User: The target is a DUF4325 domain-containing protein from Sulfurimonadaceae, possibly just one domain of it: MVINIKKETGGFEFVGSRGAGETIRKLMKKELDKGNSVTLDFVGIEQVTQSFIDEFFGIFIRAFGIEYIRGKVRLVNETQGIKDTINFVIKYSKERSA
The starting design is a 71-residue minibinder: SELEKLIKELQEMKEERRRLTGKVLEVVKKTLEKRKKEGRATEKMIEEFEAMKRSHAADMRDIRERIRRLQ

The predicted pose of the binder on its target:
């Protein structure tokens, strides 16, 4: 399934709230619970925050482990700033998994 | 010690999060100021910016509390 981040979070090119992240997390969980892979499409998104990324990506890494997430979740069209934010979240989620 | 390493990692995470999200919030602030002058700022954009600020503040408080509890 392809999740269009901009469409699902209200159409702003900046998205950073945990509320917006919860929207994405719920969509991802629904597909992952079916055994499906998910593609997160960042087309039209200029920047995100760690809070947004953590709410769905960090939480899943801590719950399921990074290897599960790498096998199930694909990212496309992310800007360099978005890549940097995601890498930050991965780093601190892998080291401090609950 | 392992405790000192954990505290150092949390302090590094706190500072890096402050810097990176601070940059994003500043860009969004400037973008919205421009759109408001042009009559192009929507309620959804303003609401998301305010929610971004609240989320950031809450996360920073959580990190500070985690550090305090280890010290």
């Amino acid at each position: 399934m392809v999740i269009n981040i901009k469409k699902e979070t209200g159409g702003f090119e900046f998205v950073g709230s945990r509320g917006a992240g919860e929207t994405i997390r719920k969509l991802m969980k629904k597909e992952l619970d079916k055994g499906n892979s998910v593609t997160l499409d960042f087309v039209g998104i200029e920047q995100v925050t760690q809070s947004f990324i953590d709410e769905f990506f960090g939480i899943f890494i801590r719950a399921f482990g990074i290897e599960y997430i790498r096998g199930k979740v694909r990212l496309v069209n992310e800007t360099q700033g978005i890549k940097d934010t995601i890498n930050f979240v991965i780093k601190y989620s892998k080291e401090r998994s609950a | 010690s392992e405790l000192e390493k954990l505290i150092k990692e949390l302090q590094e995470m706190k500072e890096e999060r402050r810097r990176l999200t601070g940059k994003v919030l500043e860009v969004v602030k400037k973008t919205l100021e421009k759109r408001k002058k042009e009559g192009r700022a929507t309620e959804k954009m303003i609401e998301e910016f305010e929610a971004m600020k609240r989320s950031h503040a809450a996360d920073m408080r959580d990190i500070r509390e985690r550090i305090r509890r280890l010290q």
Where do they meet?

Advisor: Two binder helices lie against the target's loops around Phe12 to Ser17 and Gln47 to Thr49, and against helical residues including Arg18, Gln50, Ser51, Phe88 and Tyr92. All structures and binding changes here are computed predictions, not observations.

User: If I introduce M45E, does binding go down?

Advisor: No, it is predicted to go up. In helix 2, Glu45 touches target Phe12 as methionine did, and binder Lys44 gains contact with target Gly10. The new charge sits near target Glu13, so the gain has no obvious explanation. This becomes the baseline.

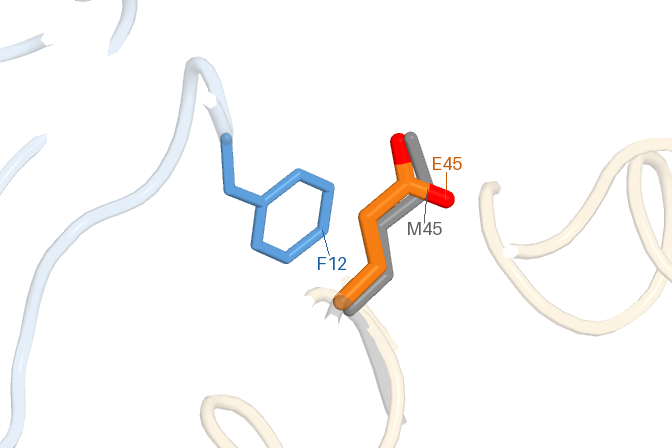
M45E beside target Phe12, with the old side chain gray, the new one orange and target residues blue. Here and below, any dashes link polar atoms that lie close in one sampled model; the text counts only contacts that most of the models share.

User: Where does V27K+E45Q land relative to the baseline?

Advisor: On par in the predictions, so the baseline stays. Lys27 in helix 1 keeps valine's contact with target Phe14 and adds a salt bridge to target Glu46. Gln45 removes the like-charge pairing, but the binder's Lys44 contact disappears. These changes may offset each other.

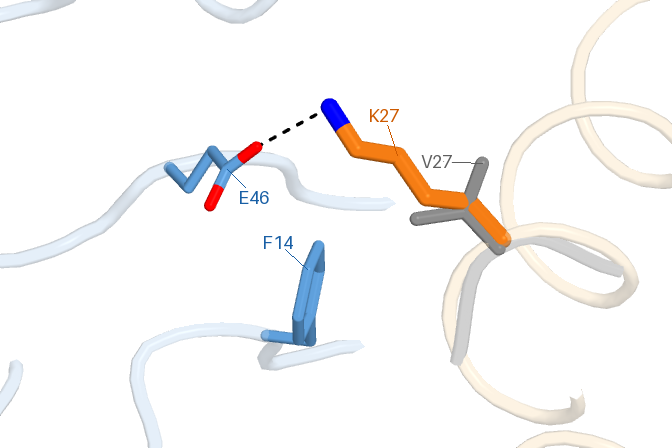
V27K with target Phe14 and Glu46.

User: Would M52W be a gain or a loss?

Advisor: A large predicted loss. Met52 in helix 2 rests against target Gly16 and Ser17, and with tryptophan the binder cannot be placed reliably. A rigid double ring may not fit so close to the loop's backbone.

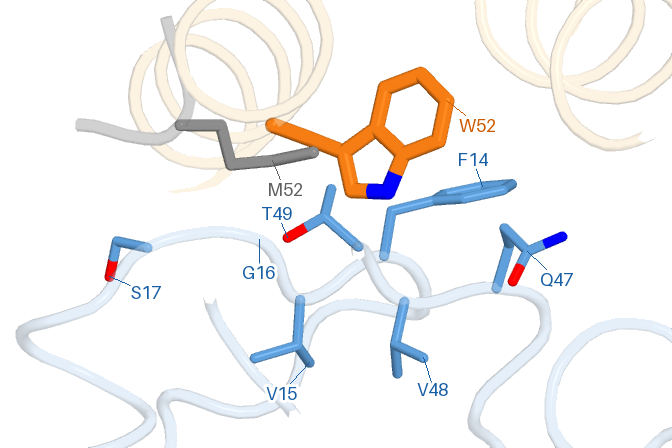
M52W with target Phe14 to Ser17 and Gln47 to Thr49.

User: I'm considering ordering S55E+R66L. Does it bind better or worse?

Advisor: Much worse, by prediction. Both sit in helix 2. Glu55 retains serine's contacts with target Ser17 and Arg18, but binder Asp59 stops packing against that arginine. Leu66 gives up arginine's contact with target Arg96. Either mutation could be responsible.

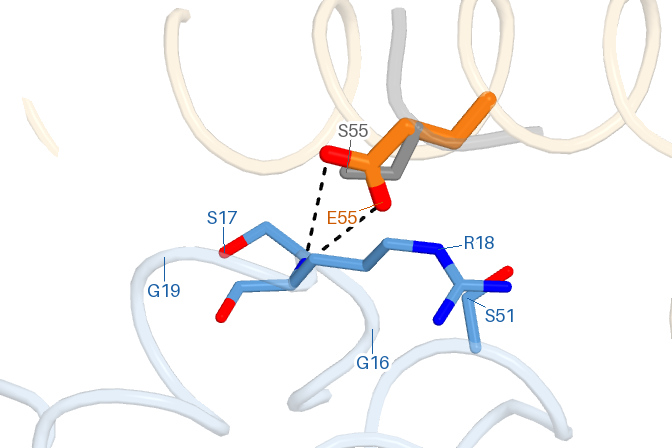
S55E with target Gly16 to Gly19 and Ser51.

User: Does binding drop with D59M+R66A?

Advisor: Yes, predicted binding drops sharply. Asp59 in helix 2 forms a salt bridge with target Arg18 and a hydrogen bond with target Ser51; methionine only leans on target Gln50. Ala66 has no lasting target contact. The lost polar bonds are a plausible cause, though this pair cannot establish that.

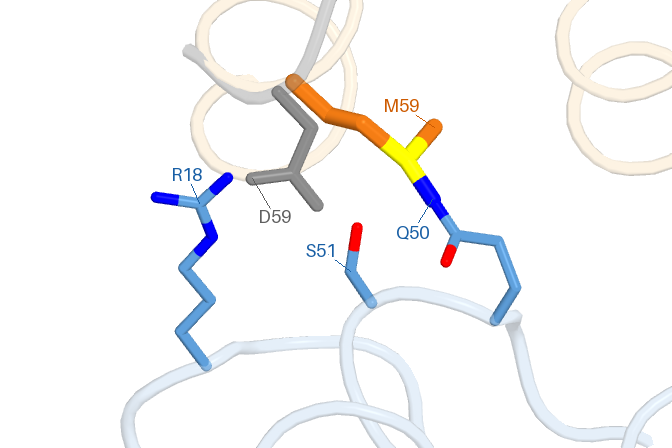
D59M with target Arg18, Gln50 and Ser51.

User: How does M52F+R66T compare with the baseline?

Advisor: It is predicted to fall far below it, with no dependable arrangement of the complex. Another aromatic ring facing target Gly16 and Ser17 recalls the tryptophan result, but replacing binder Arg66 may also contribute.

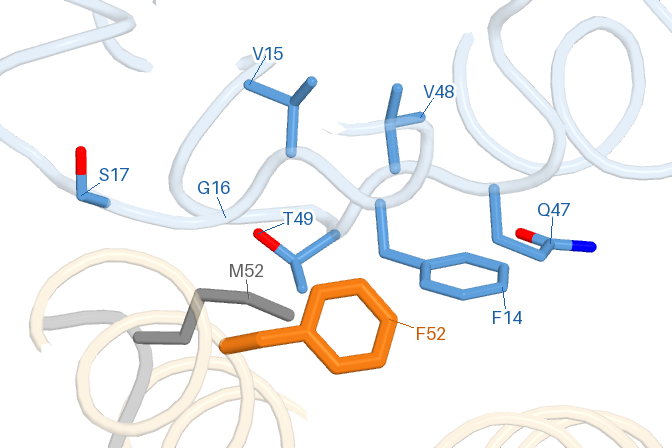
M52F with target Phe14 to Ser17 and Gln47 to Thr49.

User: Is R17V+E48R a gain or a loss?

Advisor: Neither is predicted, so the baseline stands. Val17 in helix 1 removes a positive charge near target Arg18 and touches target Phe88 as well as Gln50. Arg48 in helix 2 trades glutamate's hydrogen bonds to target Gly16 and Ser17 for one to the backbone of target Gly10. A benefit at one position could be masking a cost at the other.

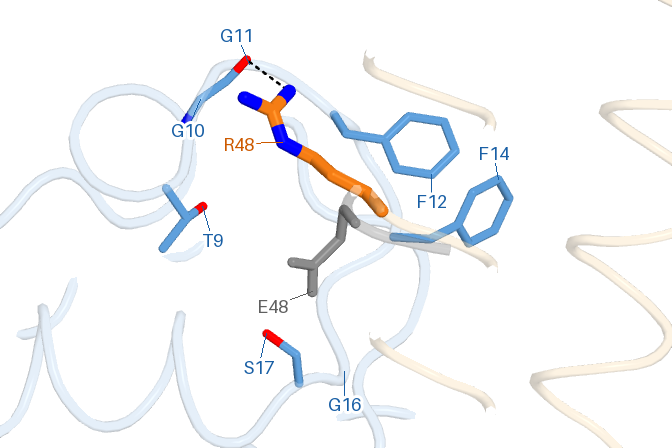
E48R with target Gly10, Phe12, Gly16 and Ser17.

User: Would L32F+E45Q be a better or worse binder to order?

Advisor: Far worse, the model says. Leu32 in helix 1 sits against target Phe12. Phenylalanine loses that contact, as do binder Val28 and Glu48, while Gln45 keeps its own. Since E45Q was tolerated alongside V27K, I suspect the larger ring disrupts this packing.

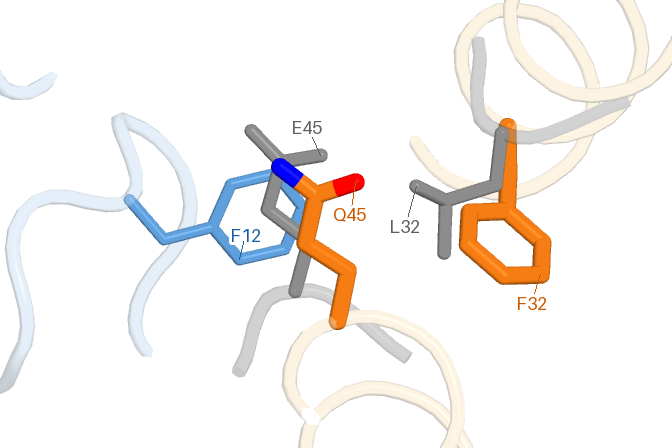
L32F+E45Q with target Phe12.

User: If I make L20M+T31V, does binding fall?

Advisor: No, the prediction rises, making this the baseline. Both are in helix 1. Leu20 only grazes target Gln50, whereas the longer, flexible methionine lies against target Gln50, Asp84 and Phe88. Val31 keeps threonine's contact with target Phe14, with a methyl replacing the hydroxyl. Either could help by adding nonpolar packing.

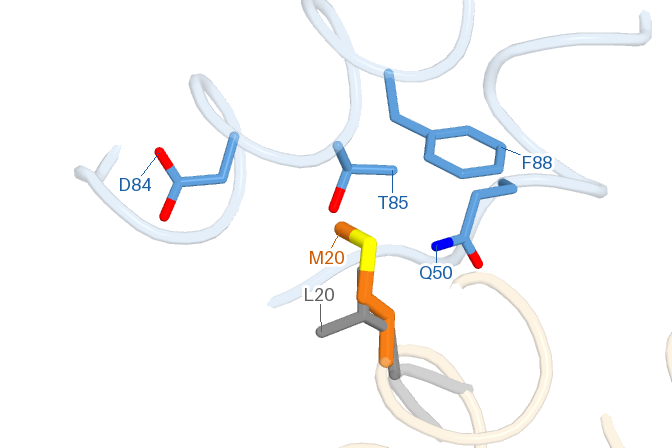
L20M with target Gln50, Asp84, Thr85 and Phe88.

User: Where does L32H+R66L land?

Advisor: Far below the baseline, with no reliable binding position predicted. Histidine puts a polar ring where leucine met target Phe12, which may suit that surface poorly. Binder Arg66, near target Arg96, is also gone, so the cause remains open.

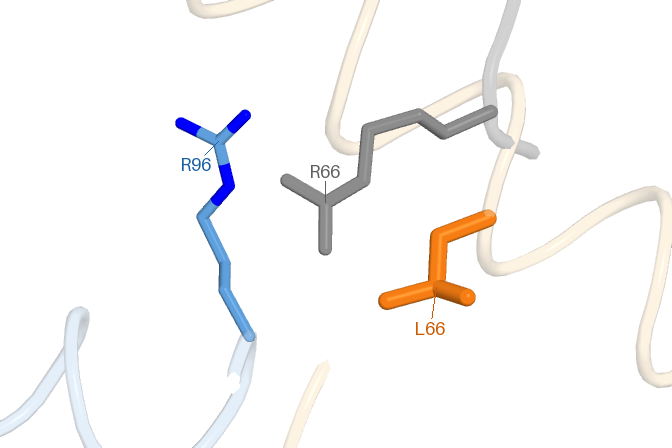
R66L with target Arg96.

User: Would E45M+M52S gain or lose binding?

Advisor: Neither, as modelled, and it is not carried forward. Met45 still touches target Phe12. Little Ser52 meets target Phe14 and Gly16 and hydrogen-bonds to the backbone of target Gly16 and Ser17, while binder Val27 and Val31 lose target Phe14. Serine may offset undoing M45E, but it is not tested alone.

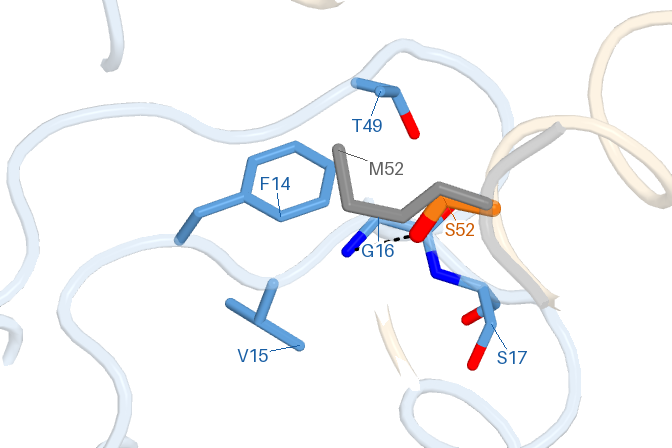
M52S with target Phe14 to Ser17 and Thr49.

User: If I order E45I+R66K, should I expect better or worse binding?

Advisor: Expect much worse. Branched Ile45 reaches target Phe14 as well as Phe12, but helix 1 loses contacts with target Phe14, Thr49 and Phe88 while gaining others. Lys66 keeps the positive charge without any persistent target contact. The contacts don't single out a cause.

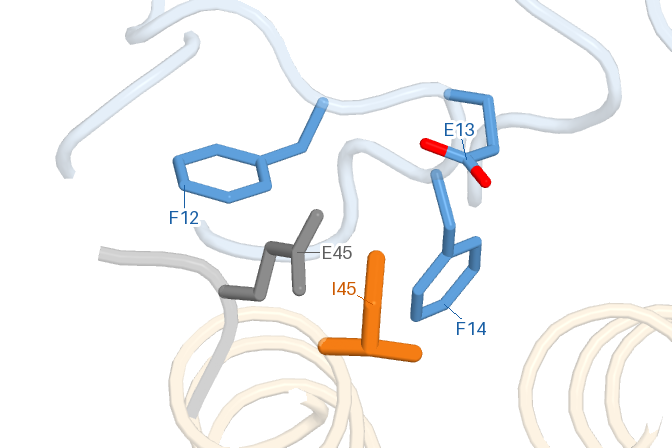
E45I with target Phe12, Glu13 and Phe14.

User: Does E16Q+S55R lower binding?

Advisor: Yes, steeply in the model. Gln16 in helix 1 touches target Phe88 just as glutamate did. Arg55 finds a salt bridge with the target's Glu55, but brings positive charge beside target Arg18 and loses serine's hydrogen bond to its backbone. Binder Asp59 also loses its salt bridge, so disruption around target Arg18 is the likelier explanation.

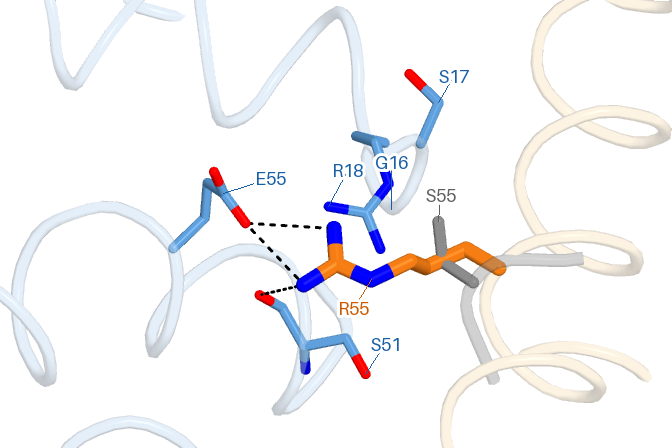
S55R with target Ser17, Arg18, Ser51 and Glu55.

User: Where does D59N stand against the baseline?

Advisor: Far below it in predicted binding. Asparagine is about the size of aspartate and hydrogen-bonds to target Arg18 and Ser51, but cannot form the salt bridge. As a lone mutation, it suggests the negative charge itself matters.

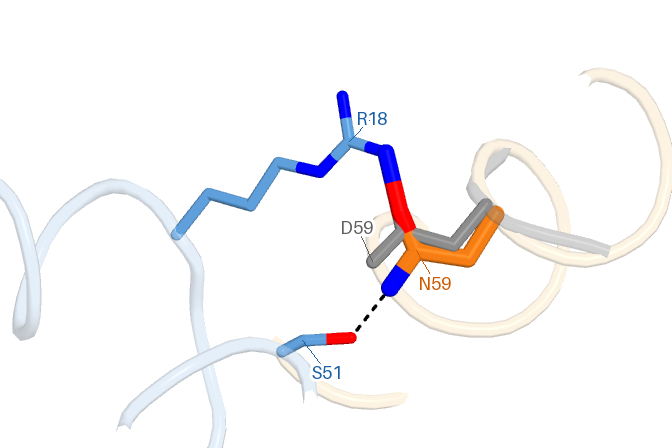
D59N with target Arg18 and Ser51.

User: And S55N, a gain or a loss?

Advisor: A predicted loss. Asparagine keeps the hydrogen bond to the backbone of target Arg18 but no longer touches target Ser17. All three replacements here are larger than serine, which suggests that space is tight.

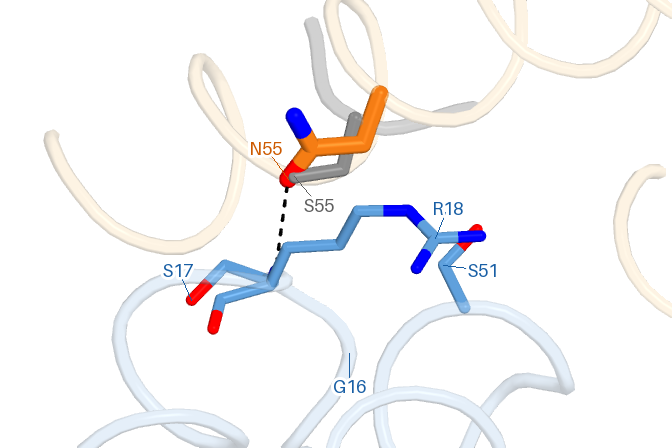
S55N with target Gly16, Ser17, Arg18 and Ser51.

User: I'm weighing an order for M13L+R17M. Better or worse?

Advisor: Better; predicted binding improves, and this becomes the baseline. In helix 1, Leu13 keeps methionine's contacts with target Phe88 and Tyr92 and adds target Lys91 and Glu95. Met17 gives up a hydrogen bond to target Ser51, but removes the positive charge near target Arg18 and reaches target Tyr92. Binder Glu16 gains a salt bridge to target Lys91. Fuller packing and less repulsion may both contribute.

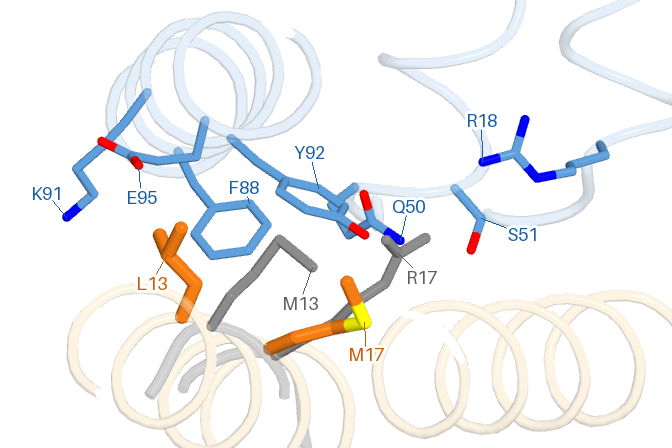
M13L+R17M with target Arg18, Gln50, Phe88, Lys91, Tyr92 and Glu95.

User: If I introduce M52N, does binding go down?

Advisor: Yes, predicted binding drops heavily. Methionine lies against target Gly16, and asparagine leaves no trustworthy placement of the binder. Bulk alone cannot explain this, since asparagine is smaller, nor can polarity alone, since serine was tolerated in a pair. Precise shape may matter.

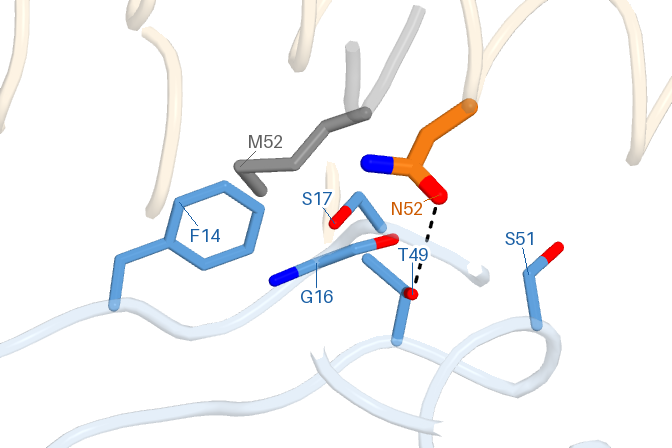
M52N with target Phe14, Gly16, Ser17, Thr49 and Ser51.

User: Which design is best overall?

Advisor: The one carrying M13L+R17M+L20M+T31V+M45E, which has a confidently modelled interface and is predicted to bind far better than the start: SELEKLIKELQELKEEMRRMTGKVLEVVKKVLEKRKKEGRATEKEIEEFEAMKRSHAADMRDIRERIRRLQ

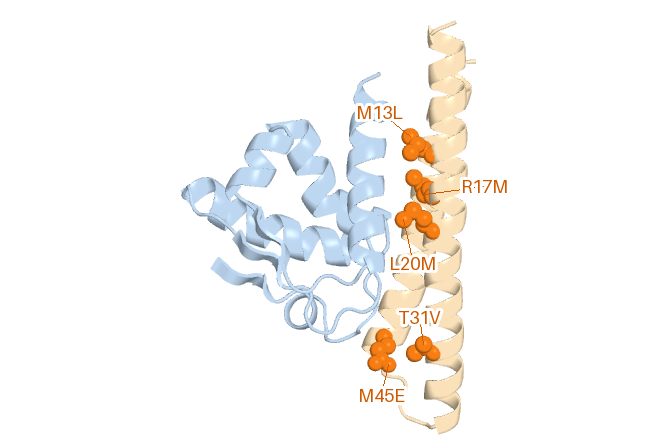
The whole final complex, with the target pale blue, the binder pale orange and side chains that differ from the start as orange spheres.

User: So what does this target want from a binder?

Advisor: The predictions favor two nonpolar patches and a charged anchor. Binder Leu13, Met17 and Met20 cover the area around target Phe88 and Tyr92, while binder Val27, Val28, Val31 and Leu32 meet target Phe12 and Phe14. The gains in both patches came from paired mutations, so individual credit is uncertain. The anchor is binder Asp59, whose negative charge pairs with target Arg18.

Nearby on the binder, the predictions favor a small serine at 55 and methionine, or possibly serine, at 52. Glutamate is favored at 45, for unclear reasons. They argue against rings at 32 or 52, asparagine at 52, larger residues at 55 and a neutral residue at 59. Keeping binder Arg66, which hydrogen-bonds to target Tyr92 in the final model, looks prudent: every variant replacing it is predicted to bind far worse, though each also carries another mutation.